User: The target is the Death-on-curing protein from Pseudomonadota: MSSWRWIRADLVYAVHEIQLARHGGLDGIRDKNAVESALARPEQLDAYGNPKPDTADLAAAYAYGFARNHGFSDGNKRTAWVIARVFLADNGLSLQFSEIDAIHTMESVANGSLEEKQLADWFRQRIV

The starting antibody Fv, numbered sequentially along each chain, is: VH: QVQLVQSGAEVKKPGASVKVSCKASGYTFTDYFIHWVRQAPGQGLEWVGWINPDLGRTFYAQKFRGRVTMTRDTSISTAYMELSRLRSDDTAVYYCARDLYSWGFDSMVLDPWGRGTLVTVSS VL: QAVLTQPPSVSGAPGQRVTISCTGSSSDLVFILGAHWYQQLPGTAPKLLIYENNNRASGVPDRFSGSKSGTSASLAITGLQAEDEADYYCQSFLLLSALLVFGGGTQLTVL

In silico complex, binder last:
């Protein structure tokens, strides 16, 4: 029944390369299993989650997984943010946010002070 | 007030080089990317590339690779674009523009823009 | 390389509504991070009008609006005024190729 357009691994690597080209940092995959896990979790939530996840839950699962799992040597937080936005946009949704609020939110995810469910609520309030 | 002030018009012969400047004010220069966009007479907008002024990293559109060099001087908050081996079809107004966002973005939205620098290449 | 196609011209009478289309021609995730619109008044630099599909830049009147559907974006201007006579450009960032591209531009004439 799910018809979501899922994030592909090659897209994640392309996004990560752009973050490094623009902002610098250490290239390379630190933990390939962590990258694969971050990609798989939203699909697992959609397949087995109860209650069934909405798009905010799925975007948060992507962003939280990439920001927390440290699959890349550098650029995890920026990559996480872009991937969540790409997921929403590729599924026909728009996100309204302030840059300062988004930065603070993603920093809170990366440092552990914001949990995945709270991140989902943050997205849910800003999906237009 | 965020402003980008560009150097004055240039007239060049084919084969020469030109260097256009873009002085930023009203914000922290190193926090935002600078883009360069050109517009030939009666034509549309054509993106040339960007520079990250903090790191000096650059990315150029394929058409300009090998002929364009973007640099900056952070001590005077100024970005530069140099185009070499000029041809008559390089005649255009060259704009600098700031990326709207300082962090984490690939949307590449341009605000504000400089007033443009006319470069005329004629024999 | 992806191309953003706009009509070369549109026209409308004062007070009317016009729309300007912008259509991507490739699978490079055109508009995935938004469609952006710039106004260029005669003899001036471009000015940001709409960003990320539907957000108005500071100082832009609410009679300007934008939308996106798939690889197609639209700029709408209601209550058309003489000072709206300008060239309008759509723009996207092509994520997979890391390229910033503009549409060919649309000349709006107010009759």
């Amino acid at each position: 029944m799910s018809s979501w357009r899922w994030i592909r691994a090659d897209l994640v690597y392309a996004v990560h390369e752009i973050q490094l080209a623009r902002h610098g940092g250490l290239d390379g995959i630190r933990d390939k299993n962590a990258v694969e896990s971050a990609l798989a979790r939203p699909e697992q939530l959609d397949a087995y989650g109860n209650p069934k996840p909405d798009t905010a839950d799925l975007a948060a699962a992507y962003a939280y997984g990439f920001a927390r799992n440290h699959g890349f040597s550098d650029g995890n937080k920026r990559t996480a943010w872009v991937i969540a936005r790409v997921f929403l946009a590729d599924n026909g949704l728009s996100l309204q946010f302030s840059e300062i609020d988004a930065i603070h939110t993603m920093e809170s995810v990366a440092n552990g002070s914001l949990e995945e469910k709270q991140l989902a609520d943050w997205f849910r309030q800003r999906i237009v | 007030q965020v402003q980008l002030v560009q150097s004055g018009a240039e007239v060049k012969k084919p084969g020469a080089s030109v260097k256009v400047s873009c002085k930023a004010s009203g914000y922290t220069f190193t926090d935002y990317f600078i883009h360069w966009v050109r517009q030939a007479p009666g034509q549309g907008l054509e993106w040339v590339g960007w520079i990250n002024p903090d790191l000096g990293r650059t990315f150029y559109a394929q058409k300009f690779r090998g002929r364009v060099t973007m640099t900056r001087d952070t001590s005077i908050s100024t970005a530069y674009m140099e185009l070499s081996r000029l041809r008559s079809d390089d005649t255009a107004v060259y704009y600098c523009a700031r990326d709207l966002y300082s962090w984490g973005f690939d949307s590449m939205v341009l605000d504000p823009w400089g007033r443009g620098t006319l470069v005329t290449v004629s024999s | 390389q992806a191309v953003l196609t706009q009509p070369p011209s549109v026209s409308g009478a004062p007070g009317q509504r016009v729309t300007i289309s912008c259509t991507g021609s490739s699978s490079d995730l055109v508009f995935i991070l938004g469609a952006h619109w710039y106004q260029q008044l005669p003899g001036t630099a471009p000015k940001l009008l709409i960003y990320e599909n539907n957000n108005r830049a500071s100082g832009v009147p609410d009679r300007f609006s934008g939308s996106k559907s798939g690889t197609s974006a639209s700029l709408a201007i209601t209550g058309l005024q003489a000072e709206d006579e300008a060239d309008y450009y759509c723009q996207s960032f092509l994520l997979l190729s890391a390229l910033l591209v503009f549409g060919g531009g649309t000349q709006l004439t107010v009759l």

The structures and the direction of every change in binding are computed predictions that no measurement has confirmed.

What does heavy D106->F do?

Reply: Predicted affinity stays about level, so the start remains the incumbent, the best design so far. In CDR-H3, the aspartate hydrogen-bonds to target Q19 and forms a salt bridge with R22. Phenylalanine instead rests against both, plus target V15, I18 and V82. The added packing may just offset the lost polar bonds.

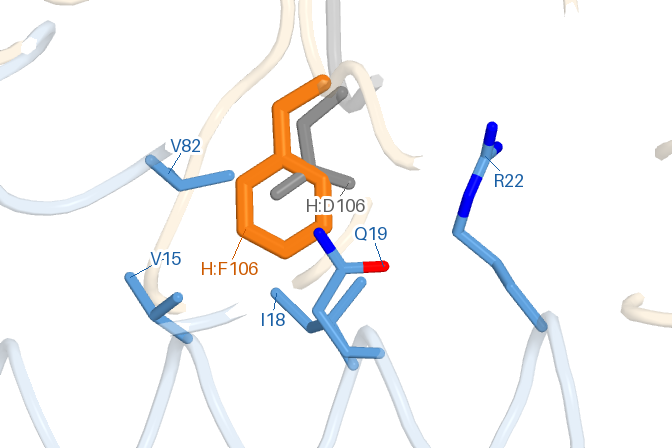
Heavy D106->F, with the old side chain gray, the new one orange, and target V15, I18, Q19, R22 and V82 blue. Throughout, dashed lines are the polar contacts of just the one model drawn; the text follows the consensus of the predictions, so the two can differ.

User: What about heavy N52->M, G104->F and F105->Y together?

Reply: Predicted affinity falls. In CDR-H2, methionine loses the asparagine's hydrogen bond to the target R22 backbone. In CDR-H3, the new F104 reaches target W81, A102, I103 and M106, while heavy 105 leaves target W81 and F97 for R22 and H23. This mutant cannot separate the three effects.

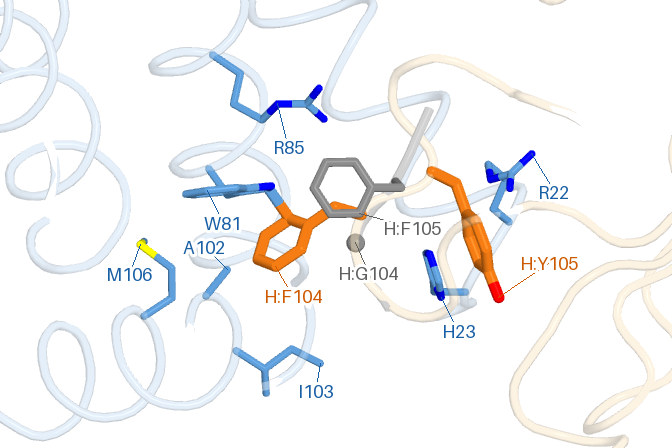
Heavy G104->F and F105->Y with target R22, H23, W81, I103 and M106.

User: And heavy N52->Y alone?

Reply: This mutant also falls below the incumbent in predicted affinity. Tyrosine only grazes target R22 and H23, and the backbone hydrogen bond disappears. Heavy Y101 and F105 lose packing too. Both replacements of this asparagine forfeit the same bond, suggesting that a short polar side chain suits the spot.

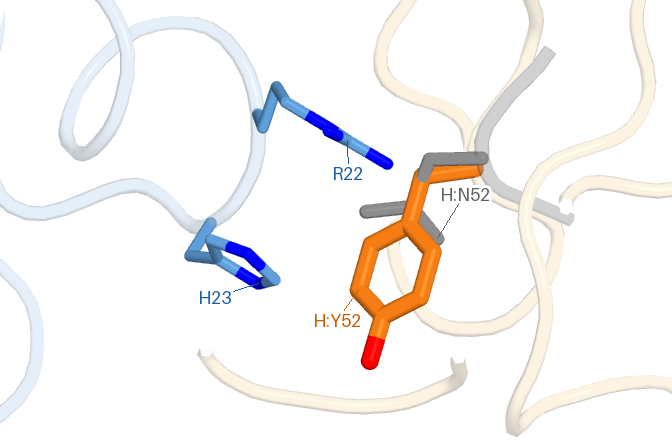
Heavy N52->Y beside target R22 and H23.

User: How does heavy D106->L fare?

Reply: Predicted affinity rises sharply, making this the incumbent. Leucine trades the aspartate's polar bonds for packing against target I18, R22 and V82, and the heavy G104 backbone now bonds to target Q19. Heavy D99 loses its salt bridge and heavy R57 one hydrogen bond. The partly hydrophobic site probably fits leucine better than either a charge or the bulkier phenylalanine.

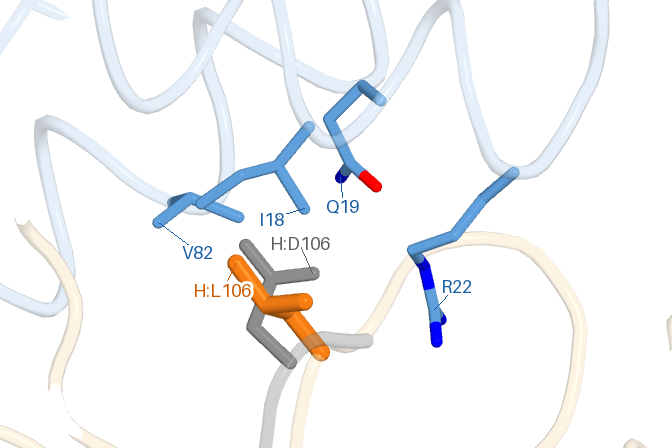
Heavy D106->L among target I18, Q19, R22 and V82.

User: What happens with heavy L106->I?

Reply: Predicted affinity falls, so leucine stays. Isoleucine meets the same target residues, I18, R22 and V82, and heavy D99 even regains its salt bridge. The contacts do not explain the result, though branching nearer the backbone may fit less comfortably.

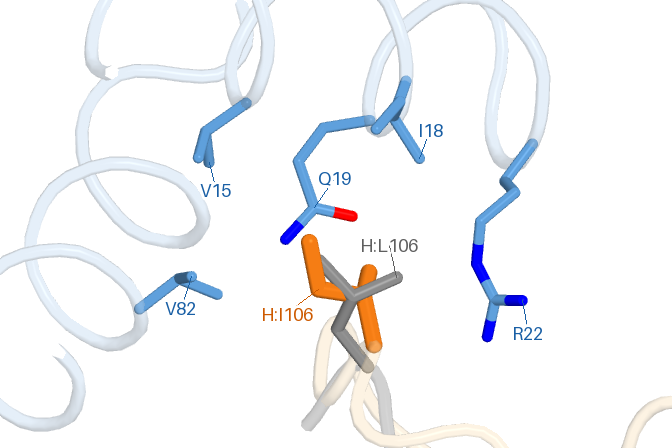
Heavy L106->I with target V15, I18, Q19, R22 and V82.

User: And heavy G104->F by itself?

Reply: Predicted affinity rises, and the replacement joins heavy L106 in the incumbent. Glycine's backbone bond to target Q19 gives way to a ring lying against K77, R78, W81, I103 and M106. Heavy W103 surrenders part of that surface but gains a backbone hydrogen bond with target R22. The ring's broad packing plausibly outweighs the losses.

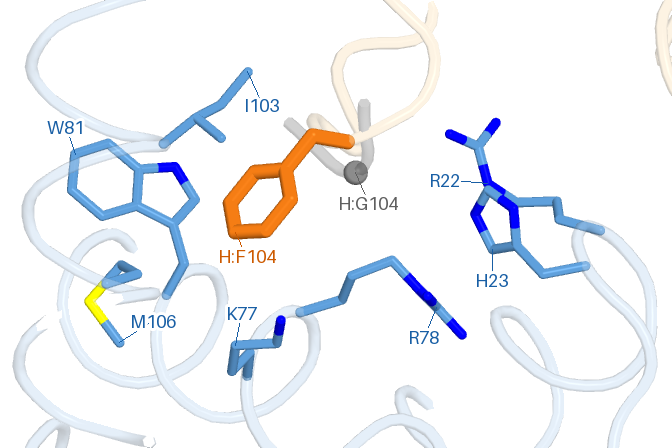
Heavy G104->F with target K77, R78, W81, I103 and M106.

User: What does heavy Y101->D do?

Reply: It brings a steep fall in predicted affinity. This CDR-H3 position exchanges packing against target E99 for a salt bridge with R22, which heavy D99 also engages. Meanwhile, heavy R57 loses its bonds to the target L20 and A21 backbones and its contact with H23. Those losses may cost more than the salt bridges return.

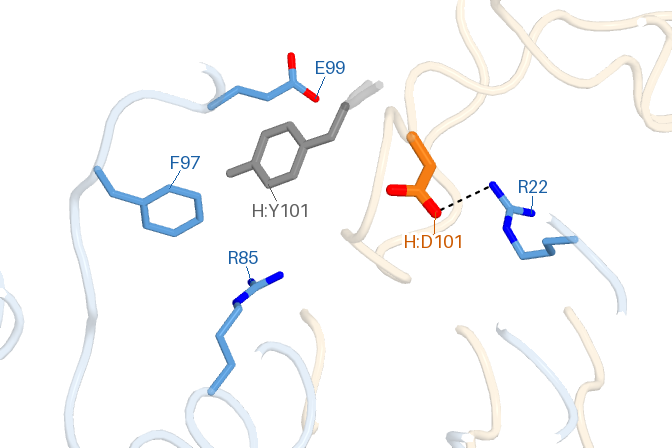
Heavy Y101->D with target R22, R85, F97 and E99.

User: Suppose heavy Y101->D comes with heavy F104->G and light L96->S?

Reply: Predicted affinity is essentially unchanged, and the incumbent stays. Heavy D101 again pairs with target R22. The restored glycine gives up the ring's packing and recovers its bond to target Q19, while heavy W103 returns to target W81. Light 96, in CDR-L3, makes only glancing contact before and after. The aspartate's effect thus seems to depend on the replacements accompanying it.

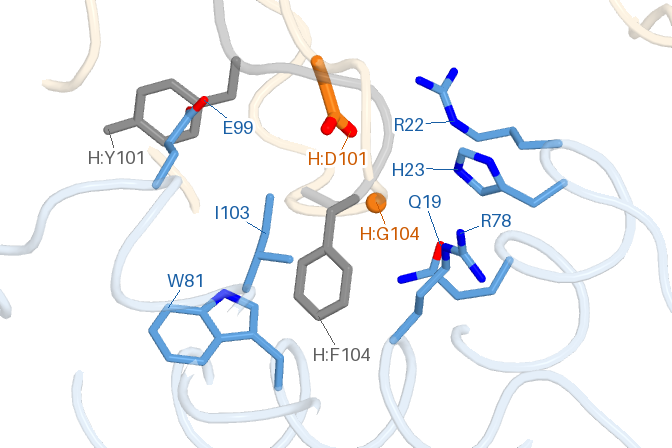
Heavy F104->G and Y101->D with target Q19, R22, W81 and E99.

User: And heavy R57->N, Y101->D and F104->G?

Reply: Here predicted affinity rises, and all three are carried into the new incumbent. In CDR-H2, arginine bonds to the target L20 and A21 backbones, whereas the shorter asparagine bonds to those of A21 and R22. Heavy D99 and D101 both pair with target R22, and heavy G104 bonds to target Q19. Removing a positive charge near that target arginine may help, but the previous mutant also differs at light 96, so the asparagine's share is uncertain.

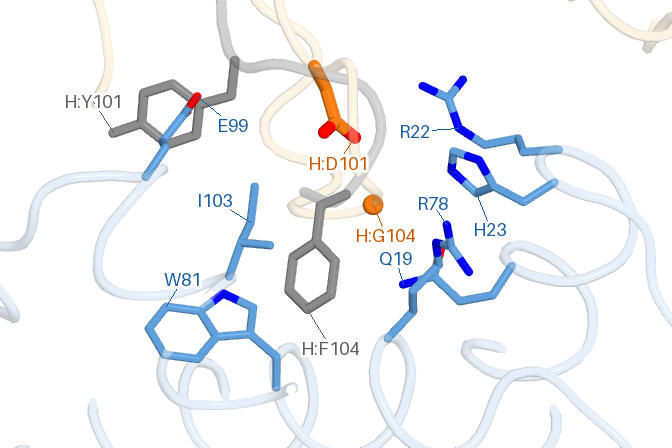
Heavy F104->G and Y101->D with target Q19, R22, H23, R78 and E99.

User: What about heavy D101->E with light L95->Q and A98->L?

Reply: Predicted affinity falls a long way. Glutamate makes a backbone hydrogen bond with target R22 in place of the salt bridge. In CDR-L3, glutamine keeps target L11 but loses V15, while the new leucine touches target E17 as well as I18. The antibody also shifts on the target, and heavy F33, W50 and L55 lose contacts with target R22 or H23. No single replacement can be blamed.

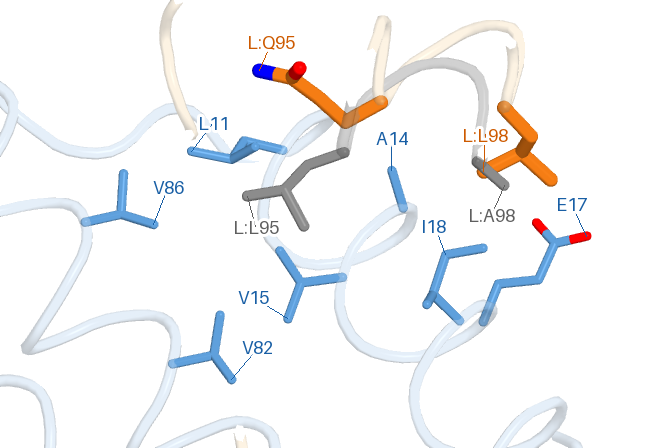
Light L95->Q and A98->L with target L11, V15, E17 and I18.

User: How do heavy W103->F, heavy F105->R and light I32->A fare?

Reply: Together they cause a fall in predicted affinity. Tryptophan spans target K77, R78, W81, I103 and M106, while phenylalanine keeps only I103. Arginine gains a salt bridge with target E99, but leaves W81 and sits near the like-charged R85. In CDR-L1, alanine retains target V86 but cannot reach A89 or D90. Lost packing and charge repulsion could both contribute.

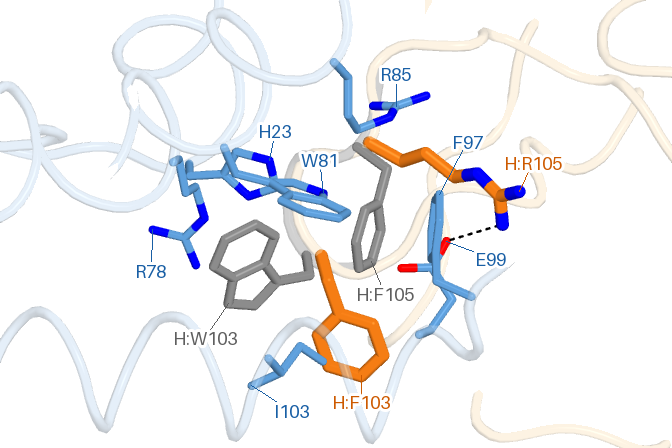
Heavy W103->F and F105->R with target W81, R85, F97, E99 and I103.

User: What does heavy F105->I do?

Reply: Predicted affinity falls. Isoleucine keeps target W81, F97 and E99 but loses A102 and I103, and heavy D101 now lies near the negative target E99. Hydrophobicity alone seems insufficient without the ring's reach.

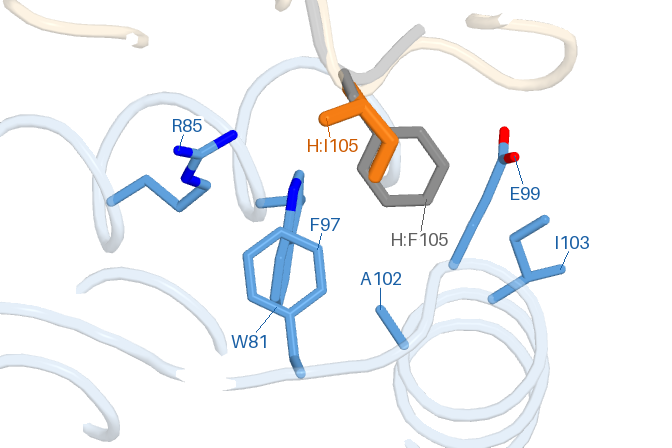
Heavy F105->I with target W81, F97, E99, A102 and I103.

User: And heavy W103->E?

Reply: Again predicted affinity falls below the incumbent's. Of tryptophan's broad footprint, only target I103 remains, and the backbone hydrogen bonds with target H23 and R78 vanish. Glutamate forms no salt bridge with target K77 or R78, suggesting that this patch rewards a large ring more than an opposite charge.

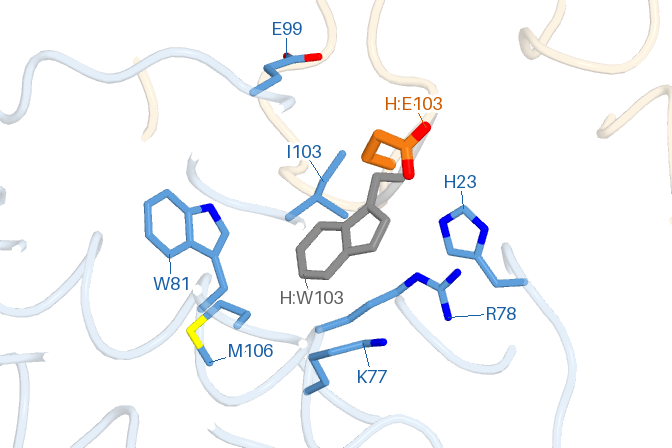
Heavy W103->E with target H23, K77, R78, W81, I103 and M106.

User: What about heavy W103->Y, G104->Y and M108->D?

Reply: The fall in predicted affinity is large. Heavy Y103 touches and hydrogen-bonds to target R78 alone, while heavy Y104 covers target W81, I103 and M106 but loses the bond to Q19. Heavy 108, also in CDR-H3, swaps packing against target R22 for a salt bridge, as heavy D99 loses its own. Rearranged rings and crowded negative charges are possible causes that this mutant cannot distinguish.

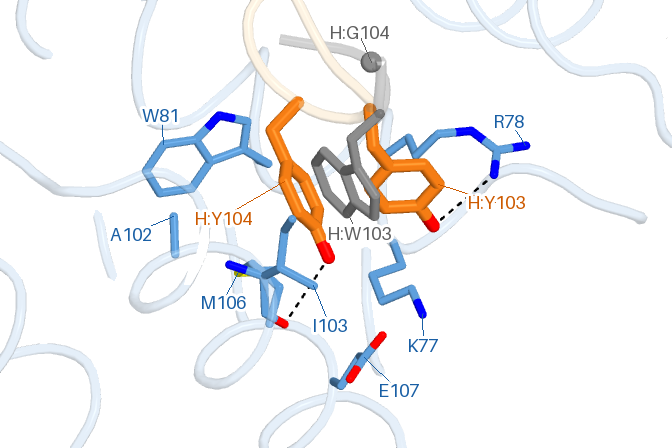
Heavy W103->Y and G104->Y with target R78, W81, I103 and M106.

User: Which design ranks best overall?

Reply: The one carrying heavy R57->N, Y101->D and D106->L, whose predicted affinity is far above the start's: VH: QVQLVQSGAEVKKPGASVKVSCKASGYTFTDYFIHWVRQAPGQGLEWVGWINPDLGNTFYAQKFRGRVTMTRDTSISTAYMELSRLRSDDTAVYYCARDLDSWGFLSMVLDPWGRGTLVTVSS VL: QAVLTQPPSVSGAPGQRVTISCTGSSSDLVFILGAHWYQQLPGTAPKLLIYENNNRASGVPDRFSGSKSGTSASLAITGLQAEDEADYYCQSFLLLSALLVFGGGTQLTVL

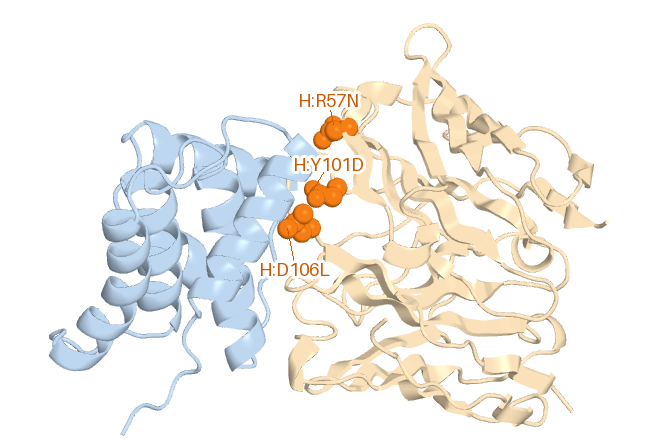
The whole complex, with the target pale blue, the antibody pale orange, and heavy N57, D101 and L106 as orange spheres.

User: What does this target want from a binder?

Reply: The predictions most clearly favor leucine at heavy 106, against target I18, R22 and V82. They also favor large rings, heavy W103 and F105, over the surface around target W81 and I103. Target R22 is a hub, with heavy N52 and N57 bonding to its backbone, heavy D99 and D101 pairing with its charge, and heavy F33, W50 and M108 packed around it. Hydrophobic light L29, I32 and L95 cover the target L11, V15 and V86 region, though none is varied alone.

Heavy 101 and 104 appear best chosen together: phenylalanine at 104 is favored alongside Y101, whereas D101 does well only in mutants with G104. The predictions argue against a bulky residue at heavy 52, isoleucine at heavy 105 or 106, a smaller side chain at heavy 103, and giving up broad packing merely to add a salt bridge.